# A minibinder against a histidine kinase dimerisation domain

A proline sits within one of this target's helices, amid a stretch of leucines, isoleucines and valines. The target is a signal transduction histidine kinase dimerisation/phosphoacceptor domain-containing protein from unclassified Acidobacteriota.

Target sequence: MLLKKKRDGKIEDKMCPEDSTLNEESHALTNEERLRALVEAYETKLSEIIDLVAHVRHEINNPLTGVIGQAQLLLREPLSEKARQRVETIEQLAGRIRDTVAQLRTVQRPQSYKASEDKKTETETPPRH

The starting minibinder had 63 residues, largely in two helices: SEELRRRIREAARFGPYANEKIEGYLRRLARGEEGEEIEREAEEVEWLFRQMVEQYEEILALL

Predicted structure:
């Protein structure tokens, strides 16, 4: 029923410090936009690294499981002393590679942490504290 | 980081080659193959694995 155009320009804009606050909010928003763009670029590079690590893990861990298993089976057969020693070394090295590659995944996730590990602080309890 | 990315790419290229060599060596042993060529291959396979361990440990240290 009526055009209610209430755009008070003389609001507390100028009688309150909100003028200053509006200016700072606009300035802070600009700085926040710049920071977000930097974070976005960094996240893109990080995603490329994560994808590369996942590719390495896939190409390495799958065959390593087979290598370790085959080495273990061979060690149950008659081998020359020299061949046995080399197969044992291969088994140990393959295990080290597998474990090291698995750690790459863990280290790459420190920020996405542990919202779920923090059951002591308040993982699932309602925040009654 | 550019250094971390370079090291990961190097490991990704090296890994399949090393795995193929290792699988081939183990298959020859499983078939009972012996001889000087097999021993030389064993030395190469061991060296490849040591290089892979070093590569991944260096990557882990940079994370």
């Amino acid at each position: 029923m009526l055009l209610k155009k209430k755009r008070d320009g003389k609001i507390e804009d100028k009688m309150c410090p909100e003028d200053s606050t509006l200016n700072e909010e606009s300035h802070a928003l600009t700085n926040e936009e710049r920071l977000r763009a930097l974070v976005e670029a960094y996240e893109t590079k990080l995603s490329e690294i994560i994808d590369l690590v996942a590719h390495v893990r896939h190409e390495i861990n799958n065959p390593l499981t087979g290598v370790i298993g085959q080495a273990q089976l061979l060690l149950r057969e008659p081998l020359s002393e020299k061949a046995r020693q080399r197969v044992e070394t291969i088994e140990q090295l393959a295990g080290r590679i597998r474990d090291t590659v698995a750690q790459l995944r863990t280290v790459q996730r420190p920020q996405s942490y542990k919202a779920s590990e923090d059951k002591k602080t308040e993982t699932e309890t309602p925040p009654r504290h | 980081s550019e250094e971390l990315r370079r090291r990961i790419r190097e490991a990704a290229r090296f890994g399949p080659y090393a795995n193929e060599k290792i699988e081939g060596y183990l298959r020859r042993l499983a078939r009972g193959e012996e001889g000087e060529e097999i021993e030389r291959e064993a030395e190469e396979v061991e060296w490849l694995f040591r290089q892979m361990v070093e590569q991944y440990e260096e990557i882990l240290a940079l994370l």

Every structure and outcome here was computed, with each effect judged from a predicted interface and none measured. Each variant was built on the best design so far, the incumbent, and compared with it. Mutations are always in the binder, and the residues they touch are the target's.

## The helical face around target Ile97 and Leu74

Met52Tyr changed the second helix of the starting design, which the model could not place reliably, so the methionine had no assignable partners. The variant came out behind in the prediction. It too lacked a dependable placement, leaving no contacts to explain the result.

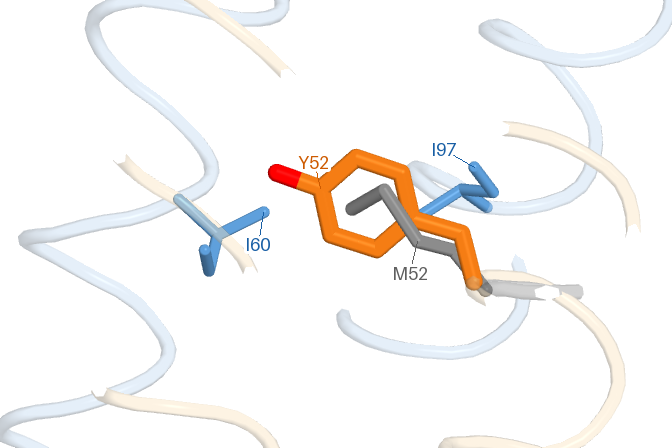
Met52Tyr with target Ile60 and Ile97, showing the old side chain in gray, the new in orange and target residues in blue. In every panel, a dashed line is a polar contact in that particular model; the description keeps to bonds found in a majority of the models.

Leu29Val + Val53Ile altered a residue in each helix, again with no known partners. Predicted binding was stronger, and the pair became the incumbent. The binder now had a defined position, with Val29 against target Leu74 and Ile53 against Arg96 and Ile97. Branched aliphatic side chains plausibly suited both spots, though neither mutation could be credited alone.

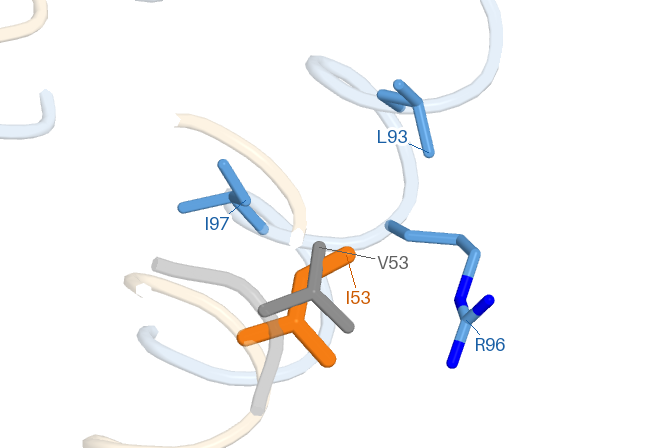
Val53Ile with target Leu93, Arg96 and Ile97.

## Around target Val67 and Arg86

Leu26Lys + Glu46Leu replaced a leucine nestled among target Val67, Gln70, Leu74 and Val87, and a glutamate that formed a salt bridge with Arg86 and leaned on Thr89. The variant was predicted to bind far worse and could no longer be placed with confidence. Putting a charge into a mostly nonpolar pocket was a likely cause, but the salt bridge was removed at the same time.

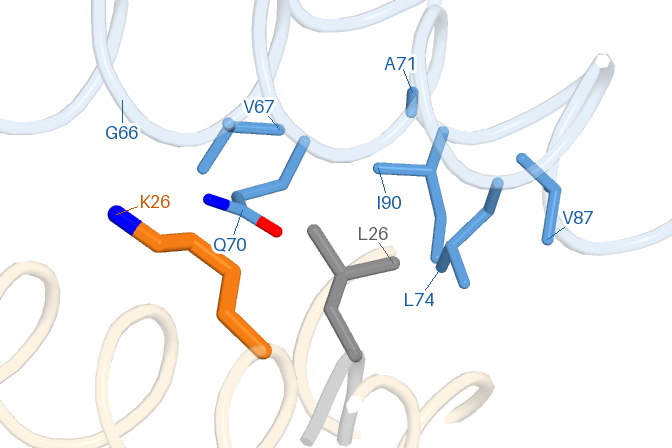
Leu26Lys with target Val67, Gln70, Leu74, Val87 and their neighbours.

Ala42His enlarged a second-helix residue resting against target Arg86. By the model, this variant was less likely to bind. The histidine hydrogen-bonded to Arg86, including its backbone, and reached Ile90, but binder Arg50 lost Leu93. The ring may have wedged the helices apart, costing more than its hydrogen bonds returned.

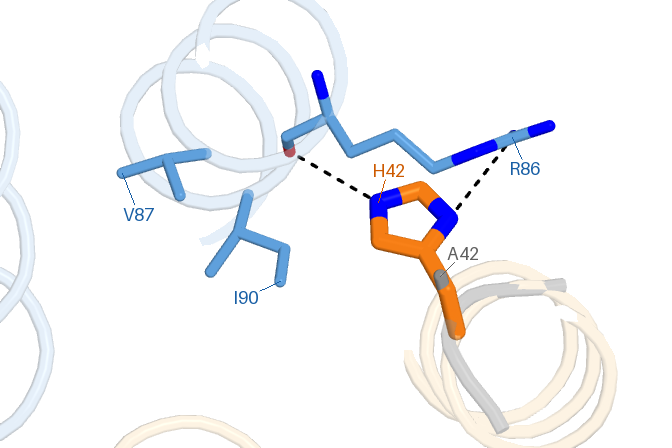
Ala42His with target Arg86, Val87 and Ile90.

Tyr25His changed a first-helix ring that lay against target Ile90. Predicted binding weakened. The histidine only grazed Ile90, and binder Arg50 again left Leu93. A smaller, more polar ring was probably a poorer cover for the isoleucine.

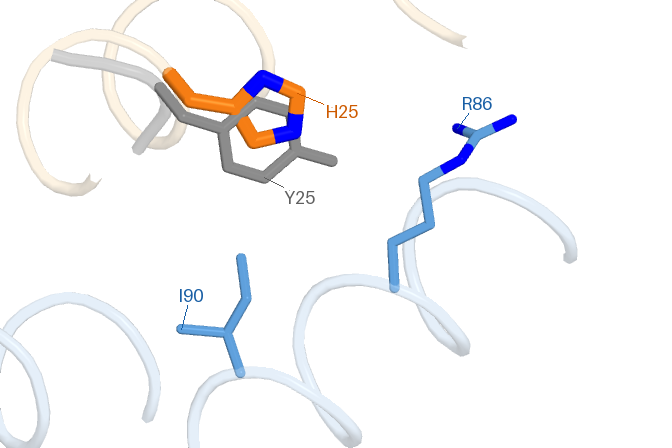
Tyr25His with target Arg86 and Ile90.

## The edges of the interface

Arg5Asn shortened a residue near the binder's N-terminus that paired with target Glu48 and lay along Ile49, close to the like charge of Lys45. The variant fell behind in the prediction. Asparagine merely brushed Ile49 and Leu52, although binder Tyr25 picked up Arg86. The arginine's salt bridge and long aliphatic stem apparently outweighed any repulsion from the lysine.

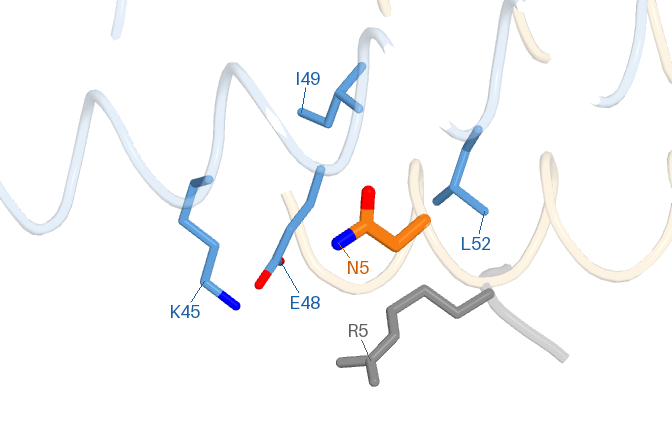
Arg5Asn with target Lys45, Glu48, Ile49 and Leu52.

Arg50Glu reversed the charge of a side chain lying on target Leu93. Predicted binding was about the same, so the incumbent stayed. The glutamate found no lasting partner, and binder Arg5, Glu43 and Glu46 let go of Ile49, Arg86 and Thr89, respectively. These contacts seemed individually dispensable.

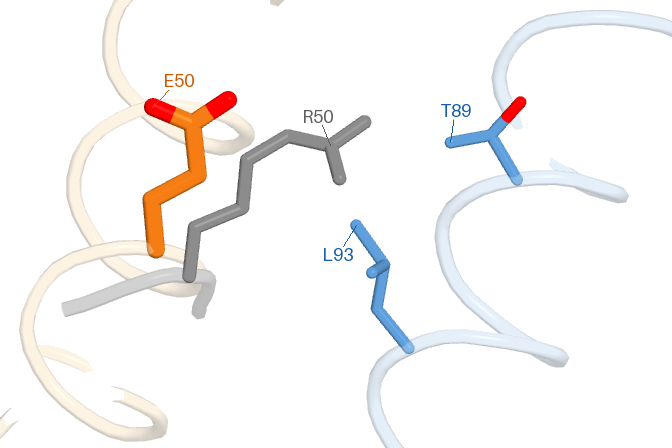
Arg50Glu with target Thr89 and Leu93.

Glu23Ala + Ala42Val changed residues touching target Val67 and Arg86, respectively. The pair came out far behind in the prediction, with no reliable binding position. A β-branched valine may have crowded position 42, as histidine seemed to, but this variant could not separate the two mutations.

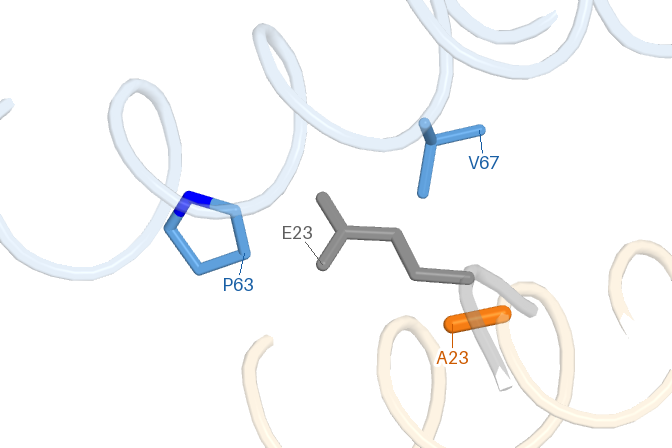
Glu23Ala with target Pro63 and Val67.

Glu23Asp shortened the same glutamate beside target Val67 while keeping its charge. The prediction hardly moved. Aspartate left Val67 and only skimmed Gln70, suggesting that the original contact mattered little and shifting suspicion for the previous result toward Val42.

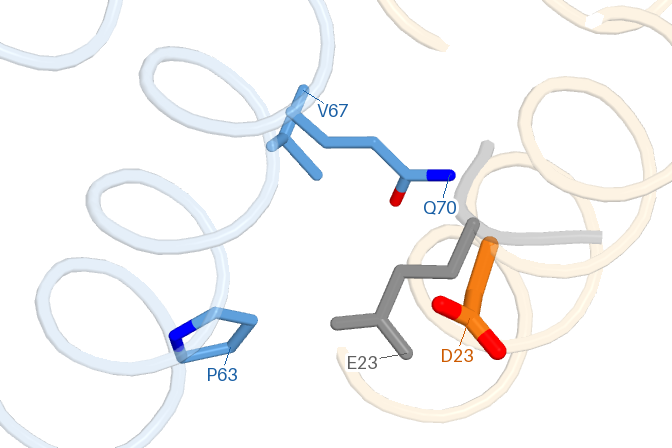
Glu23Asp with target Pro63, Val67 and Gln70.

Glu2Lys reversed a charge in glancing contact with target Lys45. The variant was predicted to bind about as well as the incumbent. The new lysine had no consistent partner, and binder Arg5 no longer sat near Lys45. This end of the helix was probably too exposed for the charge to matter.

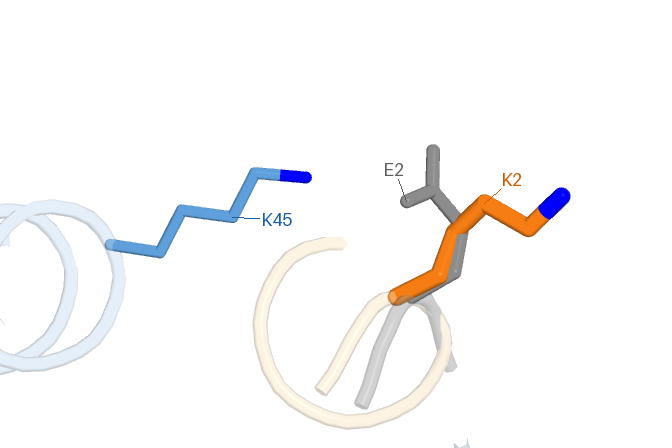
Glu2Lys with target Lys45.

## The central hydrophobic strip and its rim

Leu26Gly + Arg50Asn replaced the leucine among target Val67, Gln70, Leu74 and Val87, along with the arginine on Leu93. Predicted binding was much weaker, and the model could not settle on a placement. Since position 50 had tolerated glutamate, the likelier cause was glycine, which would empty the pocket and favor helix unwinding.

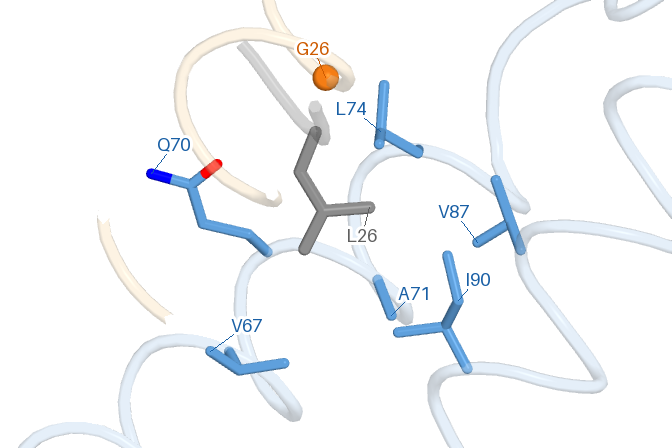
Leu26Gly with target Val67, Gln70, Leu74, Val87 and their neighbours.

Asn19Phe exchanged a first-helix residue whose partner was the target's helical proline, Pro63. The variant was predicted to bind far better and became the incumbent. The phenyl ring kept Pro63 and spread over Ile60, Leu64 and Val67. It probably buried a nonpolar patch that the short amide had left uncovered.

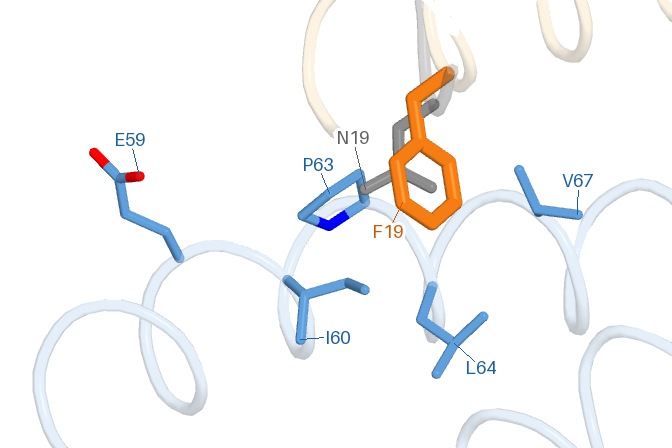
Asn19Phe with target Glu59, Ile60, Pro63, Leu64 and Val67.

Glu46Asp + Phe49Tyr altered the glutamate on target Arg86 and Thr89 and a ring seated among Ile90, Leu93, Ala94 and Ile97. By the model, binding became far less likely. Aspartate held no partner, while tyrosine kept the ring's contacts and hydrogen-bonded to the Ile90 backbone. Binder Glu23 and Tyr25 gained Val67 and Arg86, but Glu34 lost its hydrogen bond to Ser80. A hydroxyl forced into a tight, greasy site could explain the drop, as could the missing salt bridge.

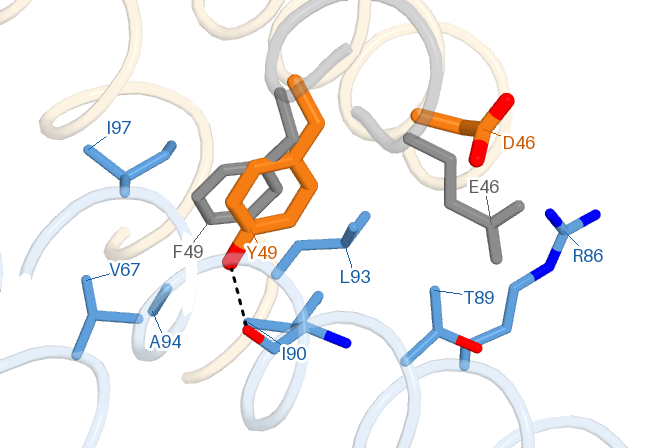
Glu46Asp + Phe49Tyr with target Arg86, Thr89, Ile90, Leu93, Ala94 and Ile97.

Phe19Gln + Tyr56Leu replaced the ring spanning target Ile60, Pro63, Leu64 and Val67, and another touching Val56, Ile60 and Val101. Predicted binding was weaker. Glutamine retained only Pro63, much like the original asparagine, whereas leucine lay against Ile60, Ile97, Thr100 and Val101, and nearby contacts shuffled. Uncovering the proline patch was the more plausible cost, though Leu56 was never tested alone.

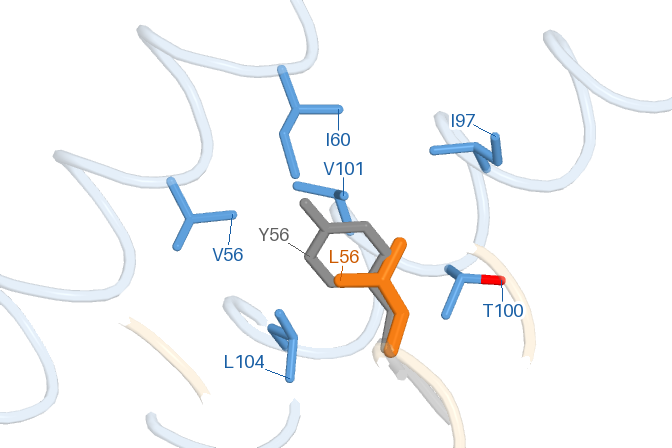
Tyr56Leu with target Val56, Ile60, Ile97, Thr100, Val101 and Leu104.

Glu23Leu + Glu46Asp changed one glutamate that now just brushed target Pro63 and Val67, and the one on Arg86 and Thr89. The variant finished about level in the prediction and was not kept. Leucine settled on Val67 and aspartate grazed Leu93. Both the Glu46 and Glu43 salt bridges from the binder to Arg86 vanished, as did the contacts to Ser80 and Val56. Unless Leu23 was compensating, those bridges mattered little, which pointed to Tyr49 as the earlier liability.

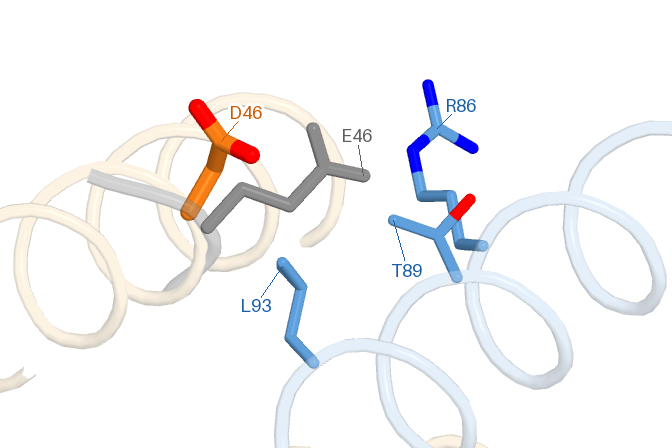
Glu46Asp with target Arg86, Thr89 and Leu93.

Leu26Ser changed only the leucine, here against target Val67, Gln70 and Leu74. The variant was predicted to bind much worse and had no trustworthy placement. This isolated what the lysine and glycine variants had suggested: the pocket appeared to need a sizeable hydrophobic side chain, even with Phe19 present.

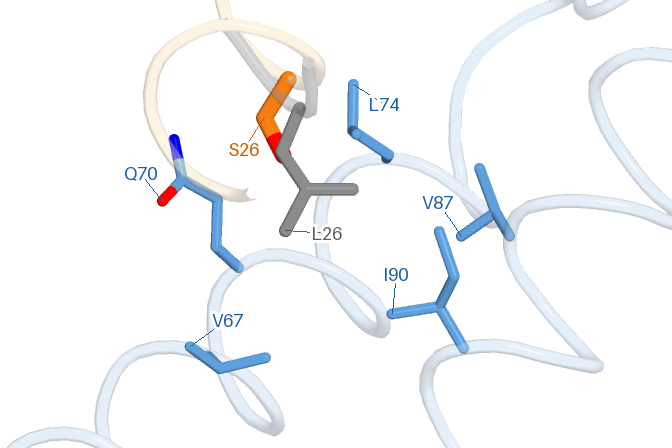
Leu26Ser with target Val67, Gln70, Leu74, Val87 and Ile90.

## Around target Arg96, Ile60 and Leu93

Glu57Asn replaced a second-helix glutamate paired with target Arg96. Predicted binding was essentially unchanged. Asparagine lightly touched Thr100, while binder Tyr56 lost Val56 and binder Leu60 lost Thr100. The salt bridge was probably exposed, where water competes well for both charges.

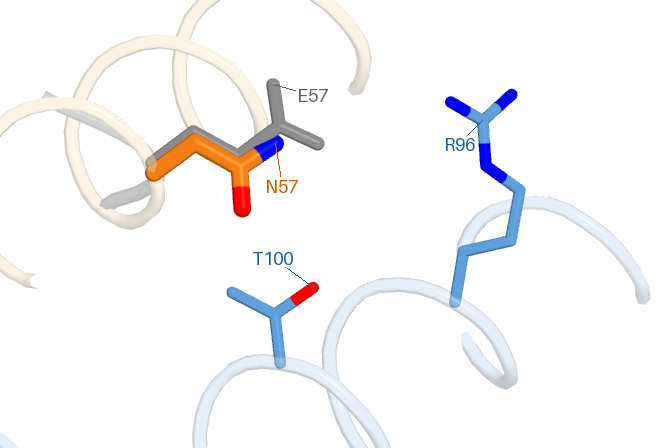
Glu57Asn with target Arg96 and Thr100.

Gly15Gln added a side chain at a first-helix position with no regular target partner. The variant came out ahead in the prediction and became the incumbent. Glutamine lay against target Ile60, although binder Tyr56 and Leu60 again gave up Val56 and Thr100. It may have extended the cover beside Phe19, steadied the helix, or both.

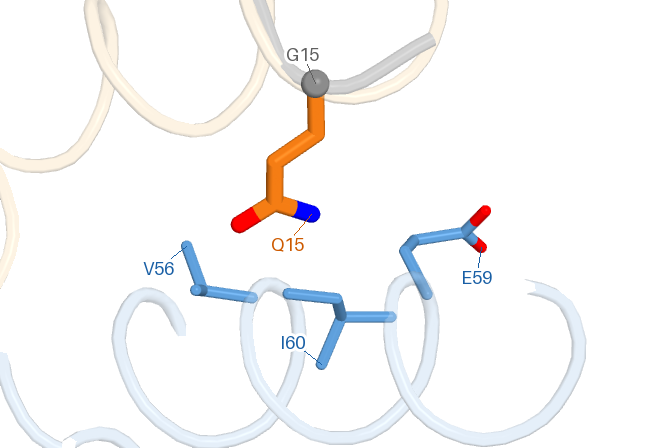
Gly15Gln with target Val56, Glu59 and Ile60.

Phe49Ala + Leu63Ala trimmed the ring among target Ile90, Leu93, Ala94 and Ile97, and the C-terminal leucine on Val107. Predicted binding was stronger, and both mutations were kept. Ala49 touched only Leu93, Ala63 stayed on Val107, and binder Tyr56 lost Ile97. Meanwhile binder Tyr25 and Glu46 gained packing against Arg86, as did Arg5 against Glu48. Less bulk at position 49 may have let the helices settle, consistent with the tyrosine result, but neither alanine was tested alone.

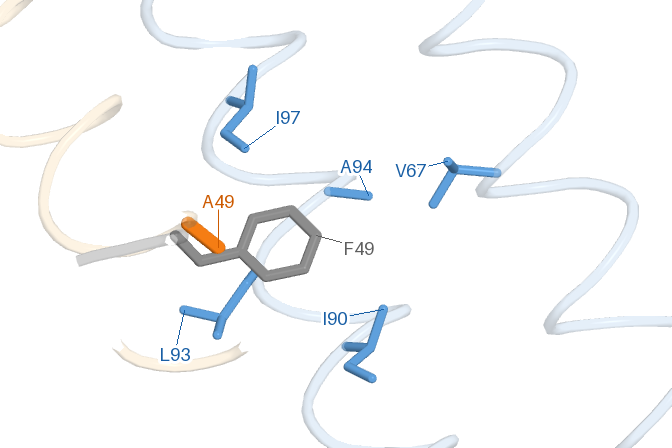
Phe49Ala with target Val67, Ile90, Leu93, Ala94 and Ile97.

## The assembled interface

That last variant was the best overall, carrying Gly15Gln + Asn19Phe + Leu29Val + Phe49Ala + Val53Ile + Leu63Ala. It had a confidently modelled interface and was predicted to bind far better than the starting design.

Final sequence: SEELRRRIREAARFQPYAFEKIEGYLRRVARGEEGEEIEREAEEVEWLARQMIEQYEEILALA

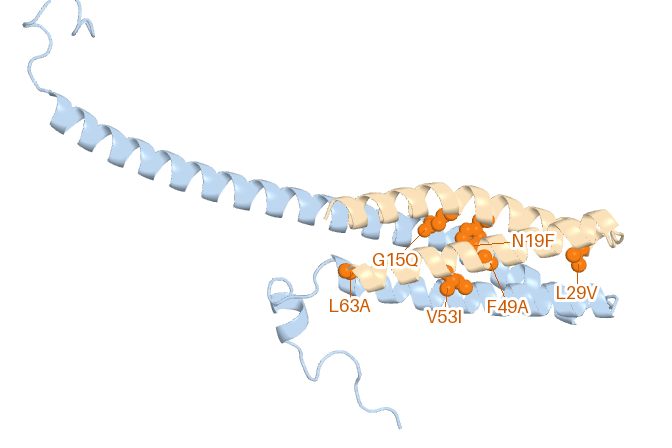
The final complex, with the target pale blue, the binder pale orange and side chains that differ from the start as orange spheres.

The predictions favored covering the target's nonpolar helical face with well-fitted side chains. Binder positions 19 and 26 mattered most clearly: phenylalanine over target Ile60, Pro63, Leu64 and Val67, and leucine among Val67, Gln70, Leu74 and Val87. Around them, the model preferred glutamine at 15 against Ile60, tyrosine at 25 over Ile90, and arginine at 5 beside Glu48 and Ile49. Val29 with Ile53, and Ala49 with Ala63, were favored as pairs.

The predictions argued against polar residues at binder position 19, polar or tiny ones at 26, anything larger than alanine at 42, and probably tyrosine at 49. Positions 2, 23, 50 and 57 looked tolerant. New hydrogen bonds did not rescue apparently crowded sites, and several salt bridges seemed expendable, so the predictions favored securing the hydrophobic fit first.